# Fitting an antibody to the TRAM domain of RimO

An acidic protein surface poses a problem of solvation: its carboxylates sit comfortably in water, and a binder that covers them must offer hydrogen bonds or positive charges in exchange. The target here, the TRAM domain of the ribosomal protein uS12 methylthiotransferase RimO from Bacteroides fragilis, mixed such acids with hydrophobic side chains across its strands and loops.

Target sequence: ASKVGQKMKVIIDRIEGEYYIGRTEFDSPEVDPEVLIRCEGDNLMIGNFYQVQVIDSDEFDLFGEII

Starting antibody Fv: VH: QVQLPESGPRLVKPSETLSLTCSVSGEGLNIKRMNFTWIRQHPGKGLEWIGNIYSDGSTEYSPSLKTRLTISIDTSKNQFYLRLNSATAADTAVYYCARLKRLPLRGGTESESIDVWGQGTTVTVSS VL: DIVMTQSPLSLPVTPGEPASISCRSSQSVQNSYGKNYLDWYLQKPGQSPQLLIYLNSLQHSGVPDRFSGSGSGTYFTLKISRVEAEDVGVYYCMQSIEKPLTFGQGTKVEIK

Predicted complex (target, then binder):
Amino acid sequence: ASKVGQKMKVIIDRIEGEYYIGRTEFDSPEVDPEVLIRCEGDNLMIGNFYQVQVIDSDEFDLFGEII
Amino acid sequence: QVQLPESGPRLVKPSETLSLTCSVSGEGLNIKRMNFTWIRQHPGKGLEWIGNIYSDGSTEYSPSLKTRLTISIDTSKNQFYLRLNSATAADTAVYYCARLKRLPLRGGTESESIDVWGQGTTVTVSS
Amino acid sequence: DIVMTQSPLSLPVTPGEPASISCRSSQSVQNSYGKNYLDWYLQKPGQSPQLLIYLNSLQHSGVPDRFSGSGSGTYFTLKISRVEAEDVGVYYCMQSIEKPLTFGQGTKVEIK
């Protein structure tokens, strides 16, 4: 919740369904939430970093969009 | 980067079909994963939503227009279309095509924003 | 249909001063998790509309920090902390909580 509106650098790990799944540049996988970004016709490259605005969150995940 | 020019006739006679094309272009574009909308603006008035076409091919139409309205897409041409049958003077407006951004939110919900707009094309319905 | 009502309809401004536009909805545009499905758009003279603020308070990419949105439920405000000449145009709010998507009638901002 406190992260909504923050801009962060996110690496794209994989695609699951209609979402890119990523993580922030600071994070270990065991403690940090995944970042979900809807596939919207942008061809994001797995393994690349992108600037993301966090638009929502829940207990386990962040939701974001590429900026 | 994404561009959405509208094209079609600027003058339509009453009772005829208003037909517009939106040509989608941009580097690295996968139109099959994109969502689109049509919006119009009547002379001296504000903005009115016409309808959406989604990446899965489904559509949603404004209730006031839906009996006359068809929105379709040709992904091989990177184009989507507006057809509005039985045009009247009330359909005179500037028509915009635009990209509809679906934003993921918690709980499996999402919102919609219109983040890239075409330049608009004026259509006059007059005898 | 959700009716969006803006106030004022005309807003003469002096560059360098703050400006504020309100938007009221006929029913809540807030989802069950508290997210407000409220956007702000600017249409500059002779141009297409452009997105400024989405989900009430988030700035679209490239939008200056002087633009901010606030509010909740049925009442929302767009603020410009220090108006610049390029901020003239017509501002629209829009809700996306339910279909049809509906816009406010617009607020024309112009230099006095």

All structures and outcomes came from a prediction model rather than from experiment, so real binding may differ. Antibody residues carry a VH or VL label and target residues carry neither, with numbering sequential along each chain. Each variant was built on the template, meaning the best design so far.

## Histidine for VL Tyr54, glycine for VL Leu58

The first variant had histidine in place of VL Tyr54 and glycine in place of VL Leu58. The framework tyrosine had hydrogen-bonded to Gln53 and Glu65, and both it and the CDR-L2 leucine had rested against Ile55.

Computed binding went down sharply. Histidine kept the bond to Glu65, but neither new residue covered Ile55, and VH Pro104 lost it too. Uncovering this hydrophobic side chain probably contributed.

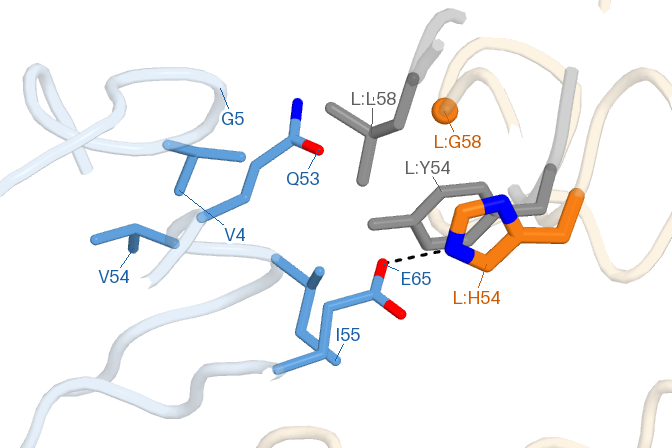
Histidine for VL Tyr54 and glycine for VL Leu58 near Gln53, Ile55 and Glu65, with old side chains gray, new ones orange and target residues blue. In every panel, a dashed line is a polar contact in that particular model; some don't hold up in repeat predictions, and the text doesn't count them.

## Phenylalanine for VH Leu105, aspartate for VL Ser61

Phenylalanine went in place of VH Leu105, a CDR-H3 residue lying against Ile55 and Asp56, and aspartate in place of VL Ser61, which had grazed Ile67 from CDR-L2.

This was a far poorer predicted binder. It could not be placed reliably on the target, so contacts could not show whether the bulkier ring or the added negative charge was responsible.

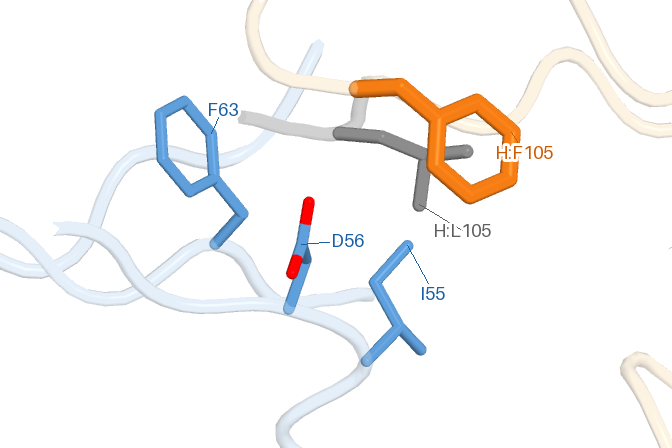
Phenylalanine for VH Leu105 beside Ile55, Asp56 and Phe63.

## Valine for VL Lys35 and VL Leu58

In CDR-L1, VL Lys35 had formed a salt bridge with Asp56 and a hydrogen bond to the Ile55 backbone. This variant put valine in its place and in place of VL Leu58, another neighbor of Ile55.

The pair was predicted to destabilize the complex greatly. VL Val35 hardly reached Asp56, while VL Val58 met Gln53 instead of Ile55. Short, nonpolar valine cannot reproduce either of the lysine's polar interactions, a likely part of the cost.

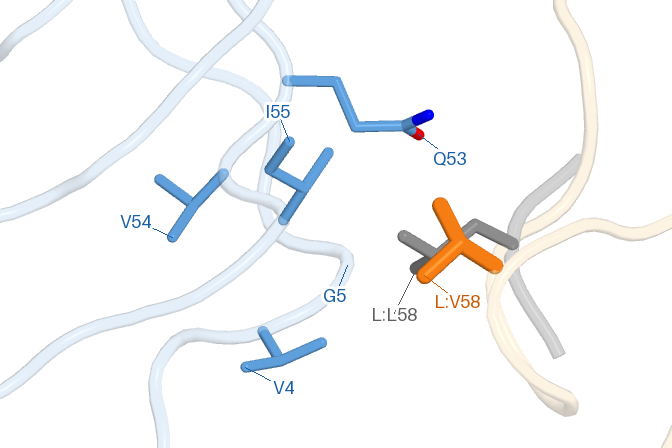
Valine for VL Leu58 near Gln53 and Ile55.

## Valine for VH Arg102, isoleucine for VL Lys35

VH Arg102 in CDR-H3 had lain against Arg38 despite their like charges, its backbone bonded to Glu40. Valine took its place, with isoleucine in place of VL Lys35, the partner of Asp56.

The variant was predicted to bind more weakly. Both new residues made only marginal contact. Any relief from charge repulsion seemed outweighed by the lost packing, hydrogen bonds and salt bridge.

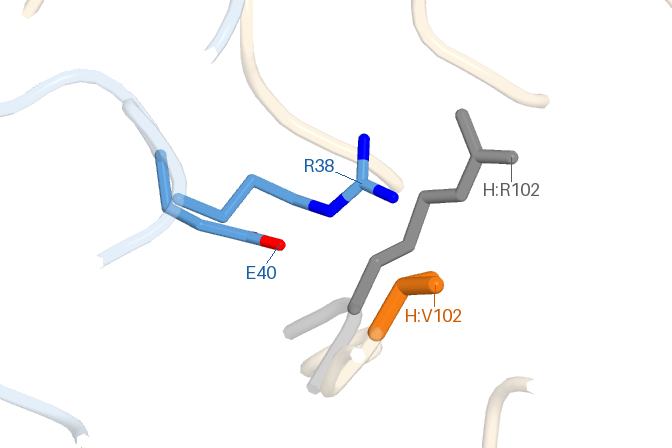
Valine for VH Arg102 beside Arg38 and Glu40.

## Tyrosine for VH Arg33, leucine for VH Arg102

Next came tyrosine in place of VH Arg33, which had touched Cys39 from CDR-H1, and leucine in place of VH Arg102, next to Arg38 and Glu40.

Together they were predicted to be neutral, and the template stayed. The tyrosine only skimmed the target, but leucine preserved both the packing against Arg38 and the backbone bond to Glu40. Those contacts may have mattered more than charge at this position.

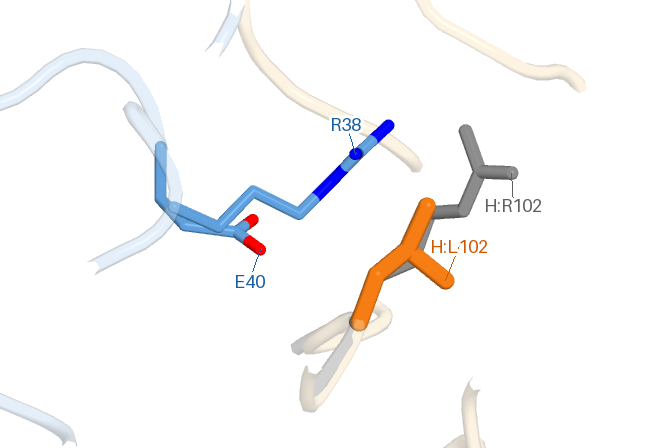
Leucine for VH Arg102 beside Arg38 and Glu40.

## Arginine for VH Gly28, glutamate for VH Leu103

Arginine was tried in place of VH Gly28, whose CDR-H1 backbone had bonded to Asn43, with glutamate in place of VH Leu103, which had contacted Ile55 and Glu65 from CDR-H3.

Computed binding fell steeply, and no dependable arrangement of the complex emerged. Repulsion between the new glutamate and Glu65 was plausible, as was a penalty for losing glycine's backbone freedom.

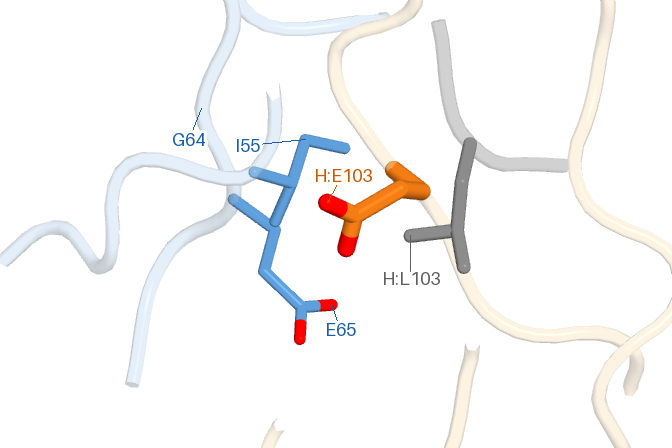
Glutamate for VH Leu103 near Ile55 and Glu65, overlaid on the template's pose.

## Serine for VH Asn30, aspartate for VH Lys32

Both changes lay in CDR-H1: serine in place of VH Asn30, which had met Gly41 through packing and a backbone-to-backbone hydrogen bond, and aspartate in place of VH Lys32, which had no consistent target contact.

The result was a better predicted binder and became the template. Serine retained the Gly41 contacts and added a hydrogen bond to Asn43, possibly securing that target loop. The aspartate stayed clear of the target, though an indirect contribution could not be excluded.

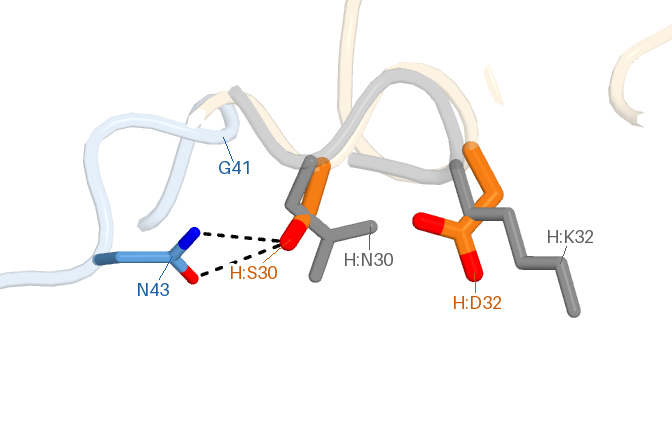
Serine for VH Asn30 and aspartate for VH Lys32, with Gly41 and Asn43.

## Proline for VH Gly28, leucine for VL Ser61

This variant carried proline in place of VH Gly28, the backbone partner of Asn43, and leucine in place of VL Ser61, at the fringe of Ile67.

It was predicted to bind much more weakly. Leucine did settle against Ile67, but the hydrogen bonds from VH positions 28 and 30 vanished. Proline restricts the backbone and lacks an amide hydrogen, so it may have disrupted the fit of CDR-H1.

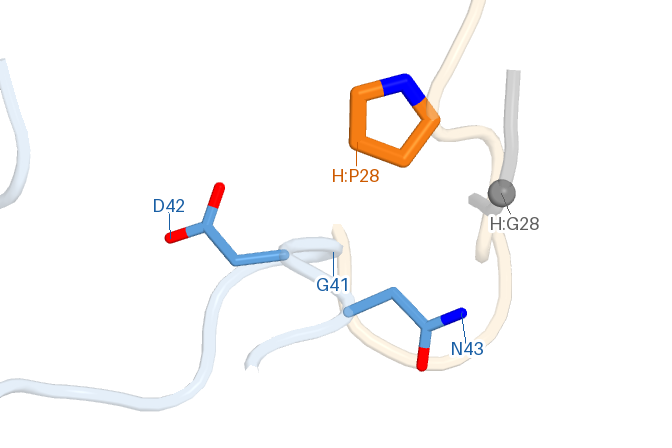
Proline for VH Gly28 near Gly41, Asp42 and Asn43.

## Histidine for VH Leu103, tyrosine for VL His60

Histidine went in place of VH Leu103, which had offered only nonpolar contact to Ile55 and Glu65. Tyrosine went in place of VL His60, a CDR-L2 residue without a lasting target contact.

Computed binding went up, and both changes entered the template. VH His103 hydrogen-bonded to Glu65, plausibly suiting the carboxylate better than leucine had. VL Tyr60 remained off the target, but adjacent VL Ser61 now pressed against Ile67, so either change could have helped.

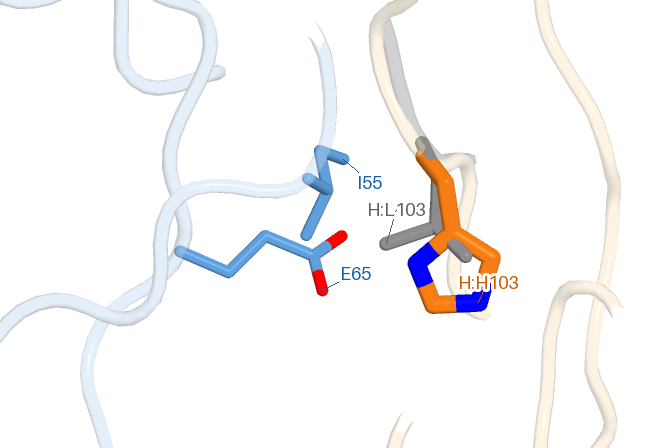
Histidine for VH Leu103 beside Ile55 and Glu65.

## Tyrosine for VL Lys35, histidine for VL Gln59

Here tyrosine stood in place of VL Lys35, which had engaged Ile55 and Asp56, and histidine in place of VL Gln59, whose CDR-L2 backbone had bonded to Gln53.

The combination was predicted to be deleterious. Histidine maintained the backbone bond, and tyrosine hydrogen-bonded to Asp56. A neutral hydroxyl was apparently an incomplete substitute for the lysine's salt bridge and its bond to the Ile55 backbone.

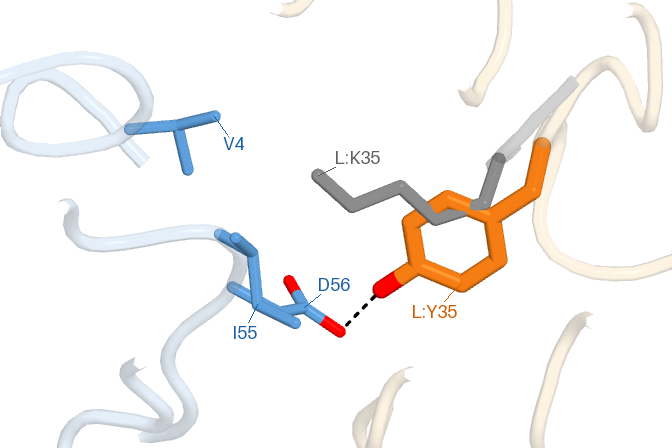
Tyrosine for VL Lys35 near Val4, Ile55 and Asp56.

## Tyrosine for VH His103, leucine for VH Pro104

Adjacent CDR-H3 residues changed together: tyrosine in place of VH His103, the partner of Glu65, and leucine in place of VH Pro104, which had nestled against Tyr19, Ile55 and Phe63.

Computed binding was essentially unchanged, and neither was kept. Tyrosine covered Ile55 and Glu65 without histidine's hydrogen bond, while leucine reached Tyr19, Leu36 and Phe63. New salt bridges from VH Lys101 to Asp42 and Glu65 may have offset the losses.

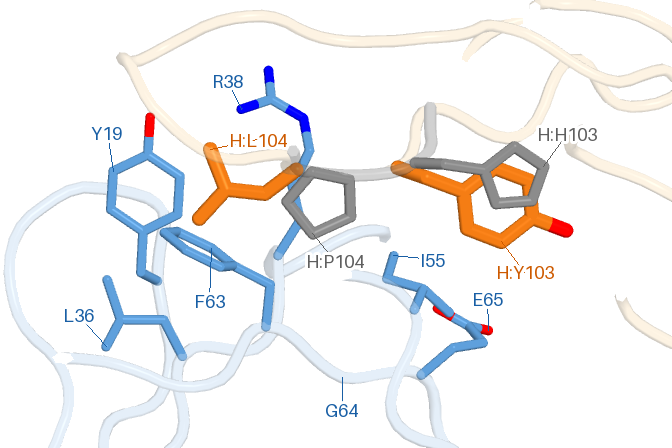
Tyrosine for VH His103 and leucine for VH Pro104 among Tyr19, Leu36, Ile55, Phe63 and Glu65.

## Glycine for VH Lys101, asparagine for VH Arg106

Also in CDR-H3, glycine was put in place of VH Lys101, which had lain against Glu40 and Glu65, and asparagine in place of VH Arg106. The arginine had held Asp56 by a salt bridge and a backbone hydrogen bond, touched Phe63 and bonded to the Ser57 backbone.

A far poorer predicted binder resulted, with no trustworthy placement on the target. Removing two positive charges facing an acidic surface was a likely cause, although glycine might also have loosened the loop.

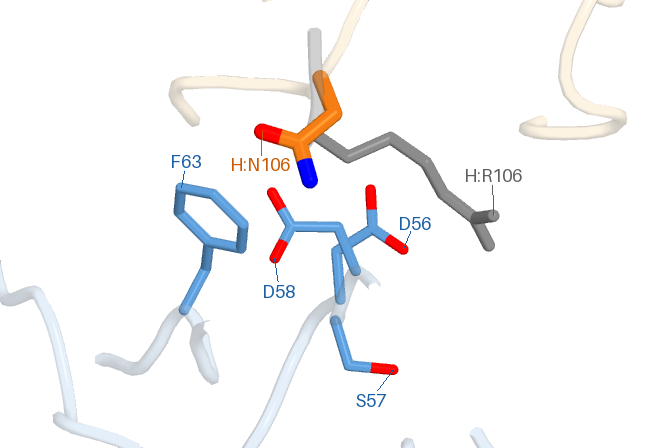
Asparagine for VH Arg106 near Asp56, Ser57, Asp58 and Phe63, overlaid on the template's pose.

## Tyrosine for VH Arg33, isoleucine for VH Arg106

This variant combined tyrosine in place of VH Arg33, by now resting on Glu40, with isoleucine in place of VH Arg106, the salt-bridge partner of Asp56.

Computed binding dropped. Tyrosine contacted Cys39 and Glu40, and isoleucine kept the backbone bond to Asp56 while fitting against Asp56, Ser57, Asp58 and Phe63. That packing seemingly could not repay the loss of the polar side-chain contacts of VH Arg106 and the bond from VH Ser30 to Asn43.

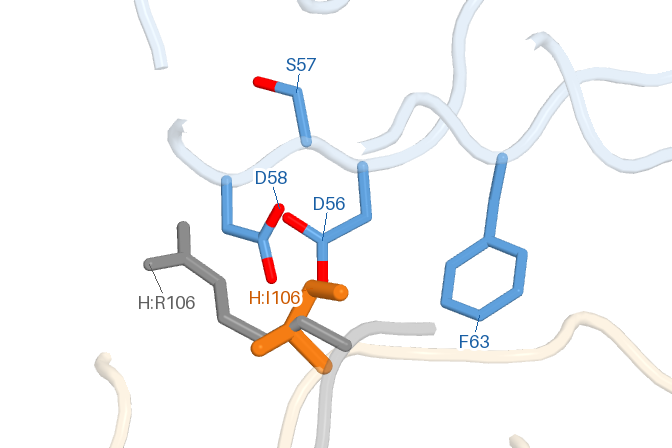
Isoleucine for VH Arg106 beside Asp56, Ser57, Asp58 and Phe63.

## Tyrosine for VH Arg102, isoleucine for VH Leu105

Tyrosine was introduced in place of VH Arg102, close to Arg38 and bonded to Glu40, and isoleucine in place of VH Leu105, which had covered Ile55 and Asp56.

These changes were predicted to be strongly deleterious. The backbone bond to Glu40 survived, but isoleucine merely brushed Asp56, and VH Pro104 lost Tyr19. Branching nearer the backbone may have spoiled the loop's fit, though the tyrosine's share was unresolved.

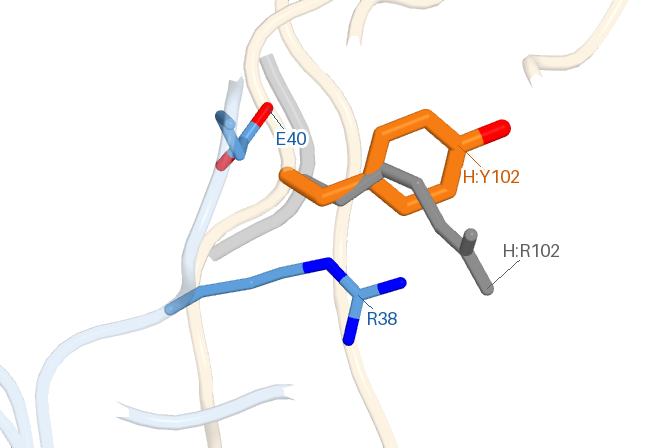
Tyrosine for VH Arg102 beside Arg38 and Glu40.

## Asparagine for VH Ser30, tyrosine for VH His103

Asparagine returned in place of VH Ser30, alongside tyrosine in place of VH His103. The outgoing residues had hydrogen-bonded to Asn43 and Glu65, respectively.

The variant was predicted to bind more weakly. Asparagine still held Gly41 and tyrosine lay on Ile55 and Glu65, but both hydrogen bonds were gone, as was the VH Arg106 salt bridge. Since the same tyrosine had been tolerated alongside VH Leu104, the cost probably depended on the accompanying change.

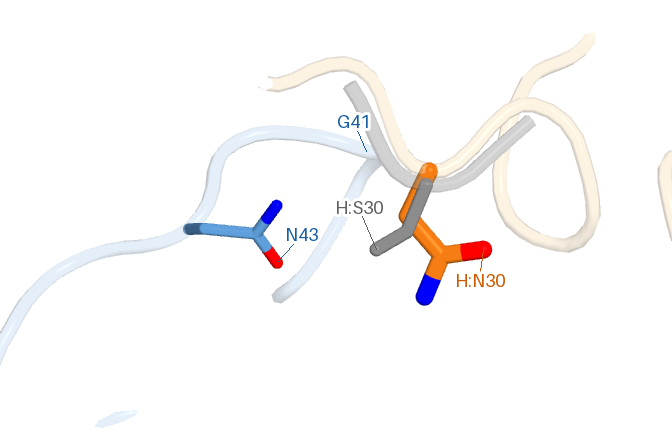
Asparagine for VH Ser30 near Gly41 and Asn43.

## Serine for VH Gly28, isoleucine for VH Lys101

Serine went in place of VH Gly28, next to Asn43, and isoleucine in place of VH Lys101, between Glu40 and Glu65.

The pair was predicted to destabilize the complex severely. Yet serine added a backbone bond to Asn43, and isoleucine still touched Glu40, though no longer Glu65. The contacts did not explain so large a drop; the lost positive charge or glycine flexibility might have.

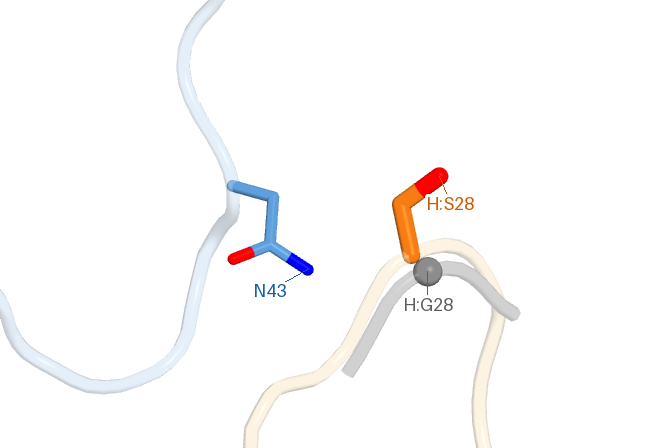
Serine for VH Gly28 beside Asn43.

## Lysine for VH Asn35, phenylalanine for VL Tyr54

Lysine was tried in place of VH Asn35, a CDR-H1 residue by then only grazing Glu40, with phenylalanine in place of VL Tyr54, which had covered Ile55 and bonded to Gln53 and Glu65.

This variant was predicted to bind more tightly and became the template. Phenylalanine stayed on Ile55 without the hydroxyl's bonds, and lysine found no steady partner. Elsewhere, VH Arg33 gained Cys39 and the Gly17 backbone and VH Met34 met Gly41, while VH Ser30 lost its bond to Asn43. The shifted CDR-H1 contacts or the extra positive charge may have helped, but neither change was tested alone.

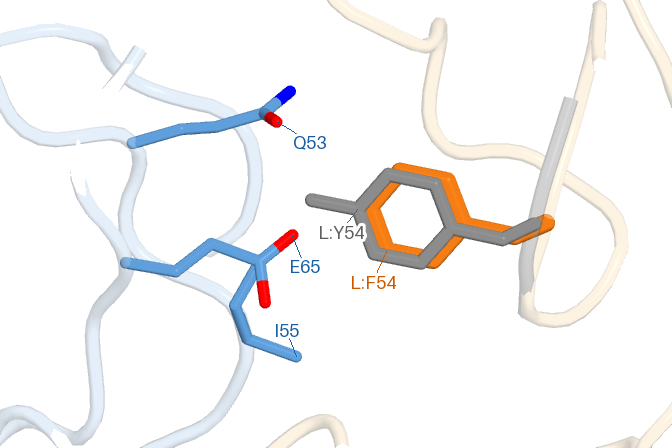
Phenylalanine for VL Tyr54 near Gln53, Ile55 and Glu65.

## The final design and what the target favored

The last template was the best overall and a far better predicted binder than the start. It carried VH Ser30, VH Asp32, VH Lys35, VH His103, VL Phe54 and VL Tyr60, and its interface was modelled with confidence.

Final sequence: VH: QVQLPESGPRLVKPSETLSLTCSVSGEGLSIDRMKFTWIRQHPGKGLEWIGNIYSDGSTEYSPSLKTRLTISIDTSKNQFYLRLNSATAADTAVYYCARLKRHPLRGGTESESIDVWGQGTTVTVSS VL: DIVMTQSPLSLPVTPGEPASISCRSSQSVQNSYGKNYLDWYLQKPGQSPQLLIFLNSLQYSGVPDRFSGSGSGTYFTLKISRVEAEDVGVYYCMQSIEKPLTFGQGTKVEIK

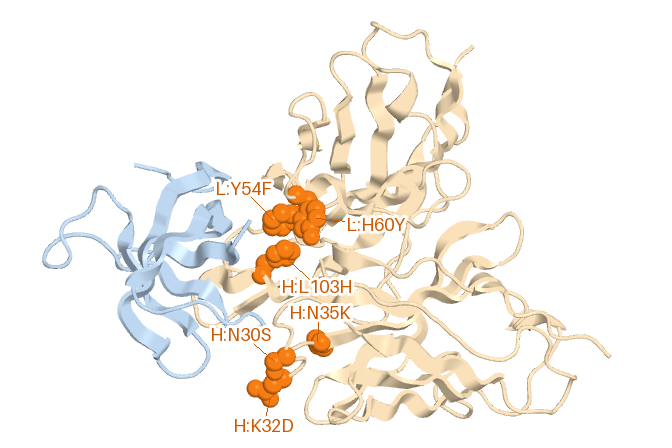
The final complex, with the target pale blue, the antibody pale orange and side chains that differ from the start as orange spheres.

Because changes came in pairs, preferences at single positions remained inferences. The predictions chiefly favored long, positive side chains facing the target's acids: VH Arg106 and VL Lys35 at Asp56, and VH Lys101 between Glu40 and Glu65. They also favored histidine at VH 103 as a hydrogen-bond partner for Glu65. Charge seemed dispensable at VH 102, where leucine preserved the contacts with Arg38 and Glu40.

Around Ile55 and Asp56, the favored designs kept an aromatic ring at VL 54, with no need for its hydroxyl, and leucines at VL 58 and VH 105. Phe63 was suited by proline or leucine at VH 104, and Asn43 by glycine at VH 28. The predictions argued against replacing that glycine, putting an acid next to Glu65, uncovering Ile55, or trading the positive charges at Asp56 for neutral side chains.